Designing a minibinder against a DUF2203 protein

The starting design is a helical minibinder of 68 residues with no well-defined placement on its target, a DUF2203 domain-containing protein from Actinomycetota. Every structure and every effect on binding described here is a computed prediction, not a measurement.

Target sequence: MPDRMFTPAEANSALSEVRPAAERLVGVRRRMRELEHTQGALVTAIGGNGGGYAASDLNAAQTELLGLADVAVACVGRLEEIGVVVKDLDTGLLDFPACRPGPDGELAEVELCWQVGEATVSQWHVPGEGFAGRKPIDWDE

Starting design: MESLEELARRAIRKYAERLRRGEPDSEEDRFAAIVAQLVNRDPEKGIRFLRIFYGEDALERLRRYLER

This is the structural model for those sequences.
């Protein structure tokens, strides 16, 4: 269980810090996928011929990969400090742990849902339902 | 149950053997090559990155790779 529960207002206030970190993570994910393709091709060519690629090209790709790892670790660490859970790095889908009042006033644990590209935190879902279960936030009490 | 670190080490070893024999398949070995690059140069940071980016998917991909 995460230690922090957000109100909708708190989640929206946190977006000033959450958005840049999430956007960087999506960028890292995209670049990682590009490097996966390039690295596989370089490795296959080297293995088949006993080496034909320039060492500088392989070193540059490895250096970039390690730099991307540094960025990703920092961004995830920041999101964890804020209390946000990353759900999908490809789309930049994040959840804020929250409580929603039920009809009798009892609080139920829910997840406020936000995806990179959205202006505000405006949706929630039941834990486990994810993006498909999104509903507009209907509390501000 | 094998940890991500144990699976990574075994996958790196399998990949290195395939590379030495001139047998790597770019589709099947692609993830193992990334794992090797991350983990061999900085094991602690590499494993953390795999947990962040792939999570349980890393475990499953490594298990599948080793079962071949």
């Amino acid at each position: 269980m995460p230690d922090r529960m957000f109100t909708p207002a708190e989640a929206n206030s946190a977006l000033s810090e959450v958005r840049p970190a999430a956007e960087r993570l999506v960028g890292v994910r995209r670049r990682m996928r590009e490097l996966e393709h390039t690295q596989g091709a370089l490795v296959t060519a080297i293995g088949g011929n006993g080496g034909g690629y320039a060492a500088s090209d392989l070193n540059a790709a490895q250096t970039e990969l390690l730099g991307l790892a540094d960025v990703a670790v920092a961004c995830v660490g920041r999101l964890e400090e804020i209390g946000v859970v990353v759900k999908d790095l490809d789309t930049g889908l994040l959840d804020f742990p929250a409580c929603r009042p039920g009809p009798d006033g009892e609080l139920a644990e829910v997840e406020l849902c936000w995806q990179v590209g959205e202006a505000t935190v405006s949706q929630w879902h039941v834990p486990g339902e994810g993006f498909a279960g999104r509903k507009p936030i209907d509390w501000d009490e | 149950m094998e940890s991500l670190e144990e699976l990574a080490r075994r996958a790196i070893r399998k990949y290195a053997e395939r590379l030495r024999r001139g047998e790597p398949d770019s589709e099947e070995d692609r993830f193992a090559a990334i794992v090797a690059q991350l983990v061999n140069r900085d094991p602690e940071k590499g494993i953390r990155f795999l947990r962040i980016f792939y999570g349980e998917d890393a475990l499953e991909r490594l298990r599948r790779y080793l079962e071949r």

Each mutant carries one replacement in the binder and is compared with the parent sequence, meaning the best design so far.

1. Grafting I52→L onto the parent sequence leaves its predicted grip on the target about the same. Neither version of this third-helix residue gives a reliable pose, so there are no contacts to compare. The starting design remains the parent.

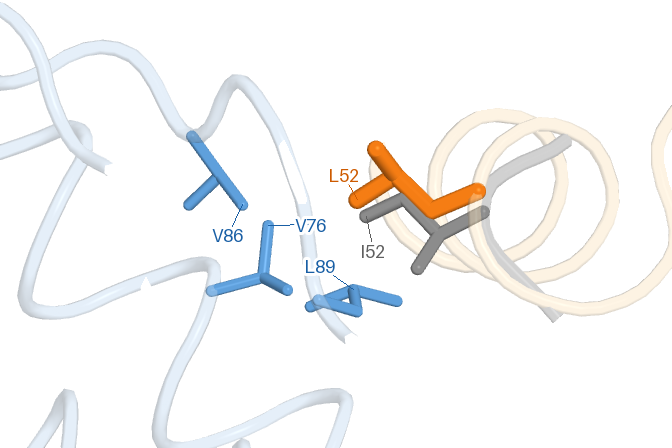
I52→L near target V76, V86 and L89, with the old binder laid onto the new pose; the old side chain is gray, the new one orange and target residues blue. Here and below, any dashes link polar atoms that lie close in one sampled model; the description keeps to bonds found in a majority of the models.

2. With S26→I, the binder is predicted to bind much like the parent. A hydrophobic side chain replaces a small polar one in the second helix, but the placement stays uncertain, and the replacement is dropped.

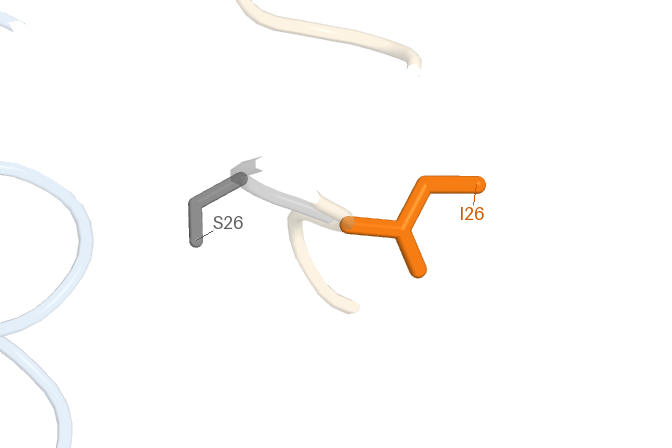
S26→I, with the old binder laid onto the new pose and no target residue close enough to draw.

3. As for L19→E, the binder ends up binding about as well as before in the model. Adding a negative charge to the first helix does not settle the pose, and the parent stands.

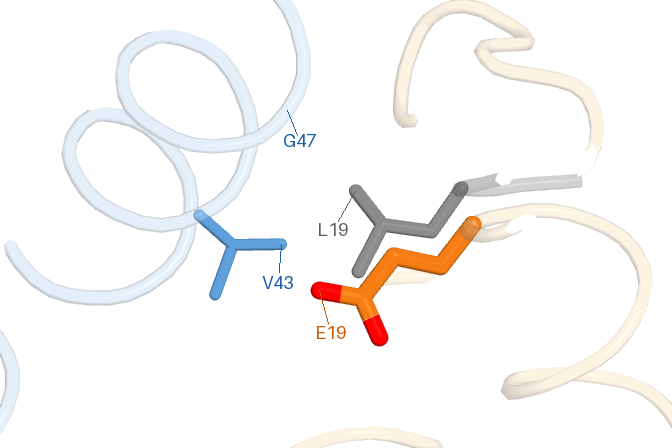
L19→E near target V43 and G47.

4. Grafting F53→M onto the parent greatly improves its predicted grip. The binder now has a definite pose, in which M53, on the third helix, rests against target V28, R29, M32 and L89, and its backbone hydrogen-bonds to target R29. A flexible, nonpolar methionine can probably mould itself to this patch where a rigid ring cannot. This mutant becomes the parent sequence.

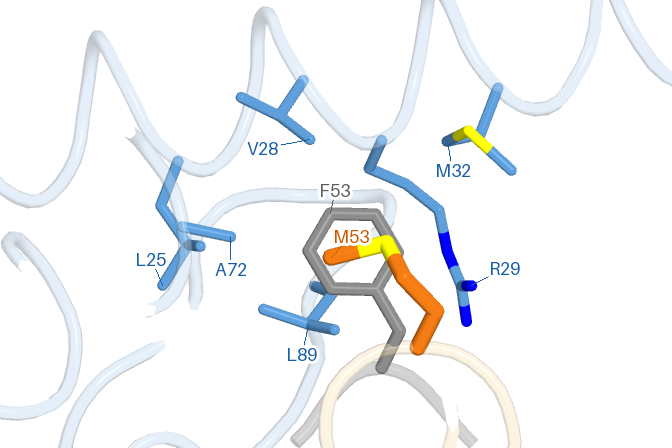
F53→M among target L25, V28, R29, M32, A72 and L89.

5. With I34→V, the binder is expected to bind far more loosely. I34, on the second helix, lies against target M32, E36 and Q39, whereas valine, one carbon smaller, reaches only E36. Binder R30 also loses target Q39, although binder I52 picks up target A72. The site appears to need isoleucine's reach, and I34 stays.

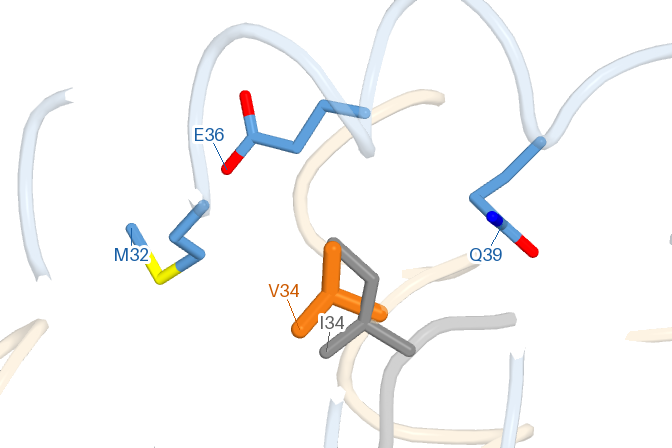
I34→V beside target M32, E36 and Q39.

6. As for S26→E, the binder ends up with better predicted binding. Serine has no lasting contact, while the longer glutamate hydrogen-bonds to the backbone of target G40, in a loop. The pose shifts: binder R30 gains a hydrogen bond to the backbone of target E36, and binder R61 a salt bridge to its side chain, while binder Y15 loses target Q39, G40 and V43. The gain may come from this whole rearrangement. E26 joins M53 in the parent sequence.

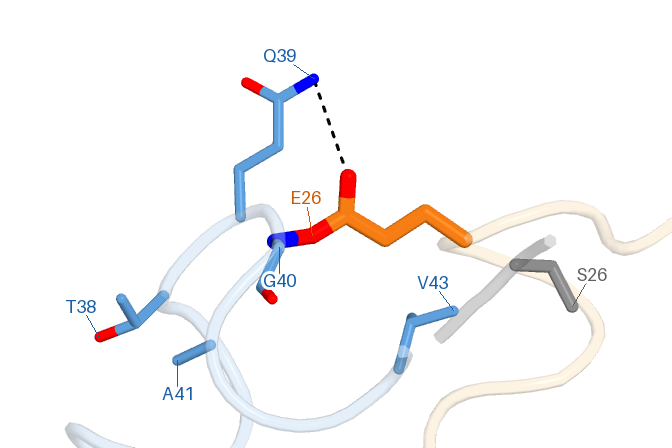
S26→E near target T38, Q39, G40, A41 and V43, with the old binder laid onto the new pose.

7. Grafting D25→T onto the parent sharply loosens its modelled grip. D25, in a binder loop, has no persistent target contact, and threonine only grazes target T44. Elsewhere, the salt bridge from binder R61 to target E36 disappears. Aspartate may help shape the start of the second helix, though the contacts cannot show this. D25 is kept.

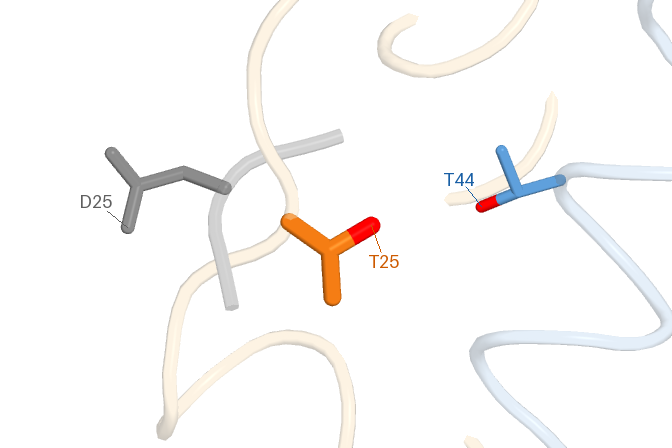
D25→T near target T44, with the old binder laid onto the new pose.

8. With A33→L, the binder is predicted to bind much more weakly. Alanine, in the second helix, just brushes target V43, while leucine presses on target Q39 and V43, and the pose moves. Binder Y15, I34 and Q37 gain contacts, but binder R30 and R61 lose their polar links to target E36. The extra bulk seems to push the binder out of a more favorable position, so A33 stays.

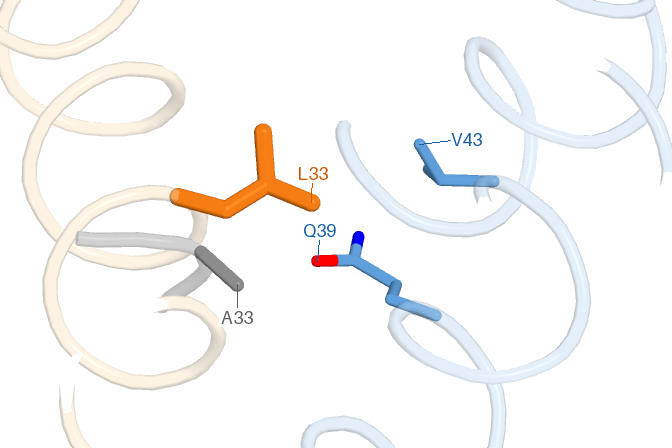
A33→L beside target Q39 and V43, with the old binder laid onto the new pose.

9. As for D29→A, the binder ends up far worse in computed binding. Neither side chain holds a target contact, yet the pose shifts. Binder Q37 leaves target L65 and the bridge from binder R61 to target E36 breaks, despite new packing by binder Y15 and I34. The effect is presumably indirect, perhaps through the binder's own shape. D29 is retained.

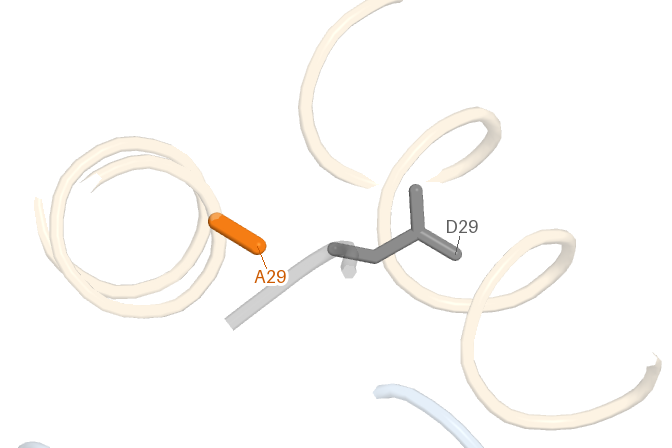
D29→A, with no target residue close enough to draw.

10. Grafting I34→N onto the parent greatly weakens its predicted grip. In the current pose, isoleucine lies against target E36 and L42. Asparagine trades that packing for a hydrogen bond to target E36. Binder R61 loses its salt bridge, while binder Y15 gains target V43. Together with the valine mutant, this suggests that the position needs both size and nonpolar character. I34 remains.

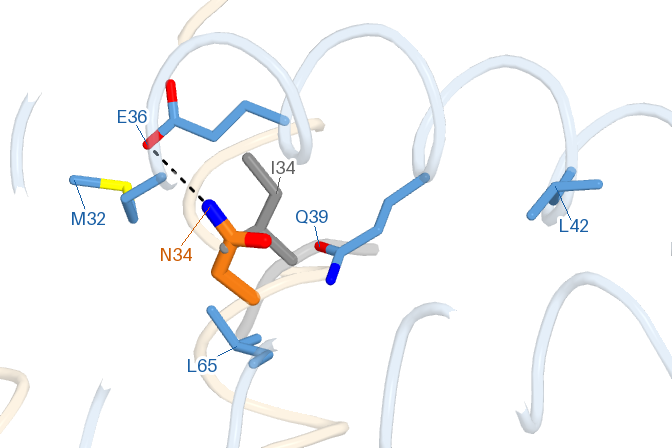
I34→N among target M32, E36, Q39, L42 and L65.

11. With R48→N, the binder is expected to bind more loosely. From the third helix, arginine lays its long chain on target V73 and forms a salt bridge with target E80. Short, neutral asparagine only skims V73. Losing reach and charge together probably explains the decline, and R48 is kept.

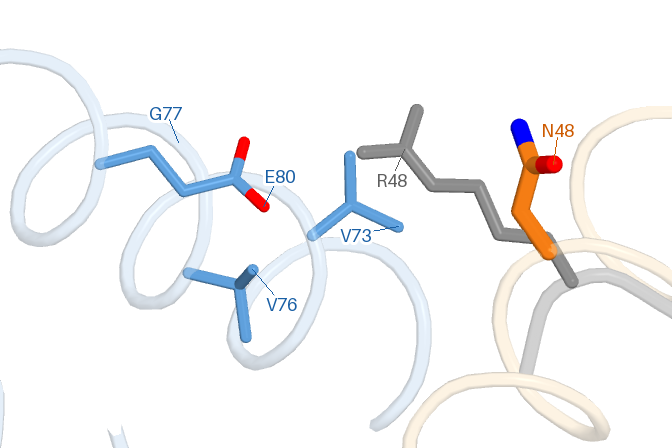
R48→N near target V73, V76, G77 and E80.

12. As for M53→K, the binder ends up with much poorer predicted binding. Methionine sits against target V28, R29 and M32, but with lysine no reliable pose remains. Lysine is also long and flexible, so the likely problem is its positive charge on a largely nonpolar patch beside target R29. M53 stays.

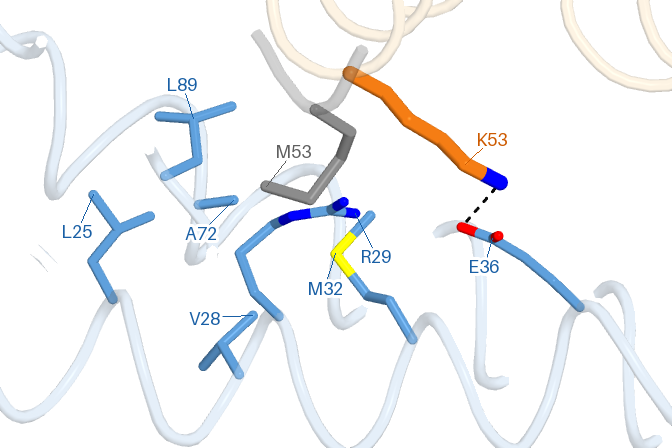
M53→K among target L25, V28, R29, M32, E36, A72 and L89.

13. Grafting K45→N onto the parent leaves its modelled grip essentially unchanged. Lysine, on the third helix, touches target A69 and D70 and forms a salt bridge with D70. Asparagine makes a hydrogen bond to the same aspartate, which apparently serves about as well. With no clear gain, the parent keeps K45.

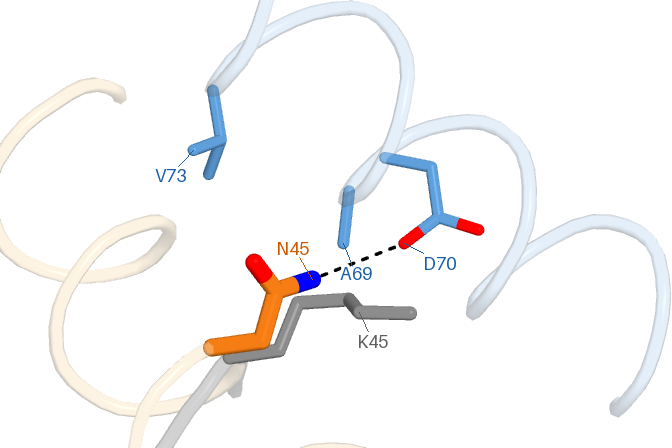
K45→N near target A69, D70 and V73.

14. With L38→W, the binder is predicted to bind far less tightly. Leucine, on the second helix, meets target L65, whereas the tryptophan mutant has no dependable pose. Its large ring is probably too bulky for the space against this target helix. L38 is retained.

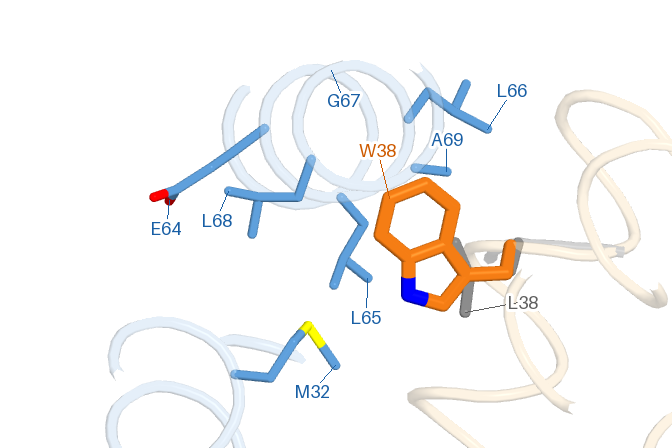
L38→W near target M32, L65, L66, L68 and A69, with the mutant laid onto the earlier design's pose.

15. As for L19→S, the binder ends up with about the same expected binding. Leucine and serine both make only glancing contact with target G47, so this position seems to contribute little. The parent is unchanged.

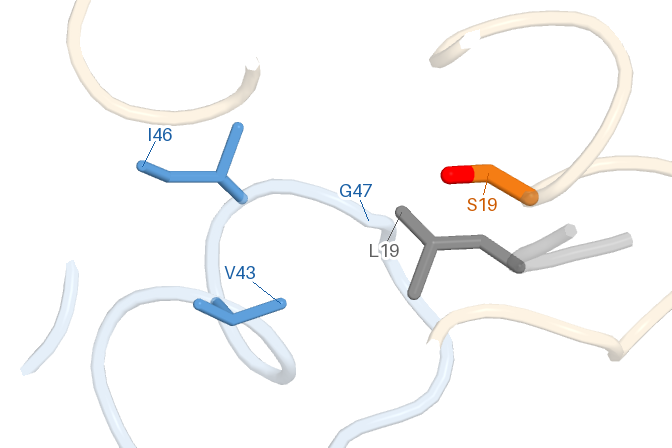
L19→S near target V43, I46 and G47.

16. Grafting L38→I onto the parent greatly loosens its predicted grip. Isoleucine still meets target L65, but the bridge from binder R61 to target E36 is lost. The local contact does not explain so large a drop. Branching closer to the backbone may alter how the helix sits, which, along with the tryptophan result, suggests a shape-sensitive site. L38 stays.

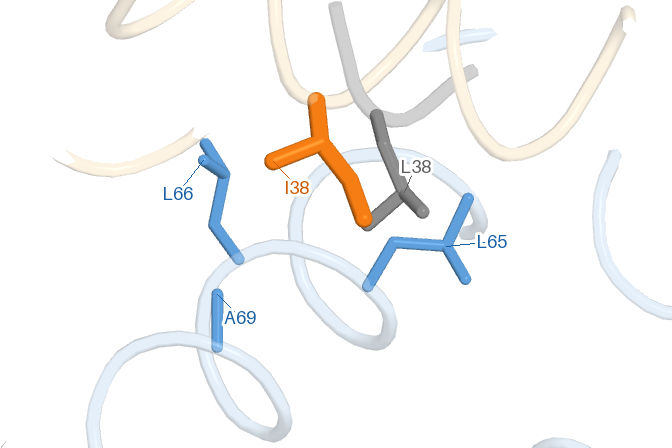
L38→I beside target L65, L66 and A69.

17. With E26→N, the binder is computed to bind much more loosely. The hydrogen bond to the backbone of target G40 disappears, and asparagine finds no lasting partner. A new contact between binder I34 and target L65 does not compensate. A shorter, neutral side chain apparently cannot do glutamate's job, so E26 is kept.

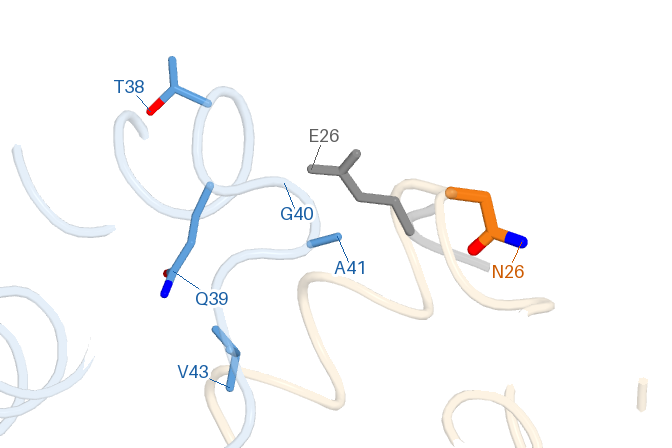
E26→N near target T38, Q39, G40, A41 and V43.

18. As for E26→A, the binder ends up with weaker predicted binding. Alanine also gives up the hydrogen bond to target G40, supporting the inference that this bond matters. The contacts do not explain why it costs less than asparagine. E26 remains.

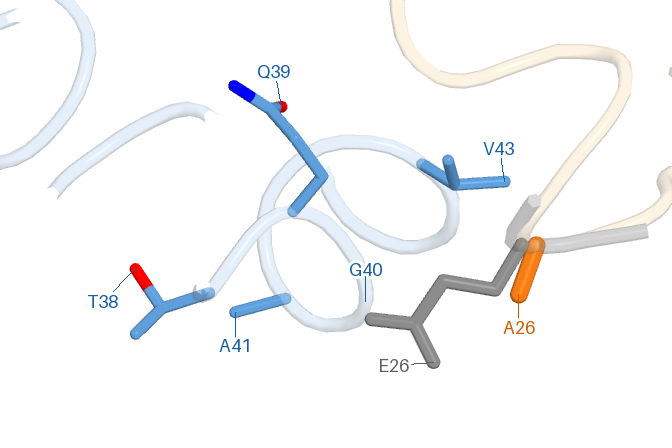
E26→A near target T38, Q39, G40, A41 and V43.

The best design overall carries F53→M and S26→E. It has a confidently modelled interface and is predicted to bind far better than the starting design.

Final design: MESLEELARRAIRKYAERLRRGEPDEEEDRFAAIVAQLVNRDPEKGIRFLRIMYGEDALERLRRYLER

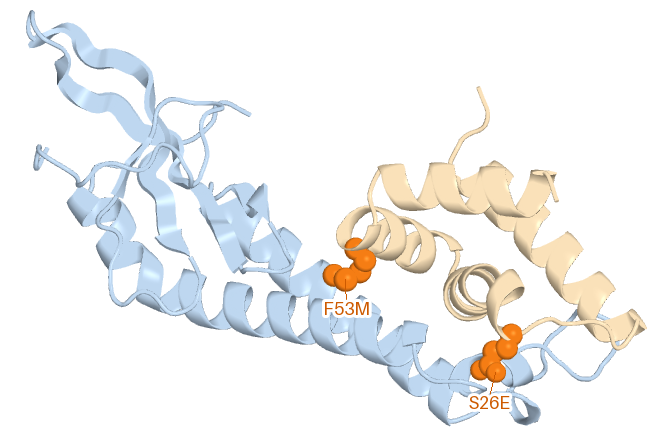
The final complex, with the target pale blue, the binder pale orange and the side chains that differ from the start as orange spheres.

What does this target want? The predictions favor nonpolar packing against its helices. Binder position 53 suits a flexible, uncharged methionine against target V28, R29 and M32. Position 34 suits isoleucine against target E36 and L42, and position 38 leucine against target L65. Binder F49 and Y54 also cover target M32, and I52 covers target V73 and V76, though no mutant tests them in this pose.

Around that core, the predictions favor long, charged side chains: binder E26 reaching the backbone of target G40, and binder R48 reaching target E80. Target E36 receives polar contacts from binder R30, Y54 and R61, and loss of the R61 bridge accompanies several large declines without being their proven cause. Binder position 45 accepts either lysine or asparagine opposite target D70, and position 19 appears tolerant.

The predictions argue against a ring or a positive charge at binder position 53, a smaller or polar residue at 34, extra bulk at 33, a different shape at 38, and shorter, neutral residues at 26 or 48. They also favor keeping binder D25 and D29, even though neither holds a steady contact with the target.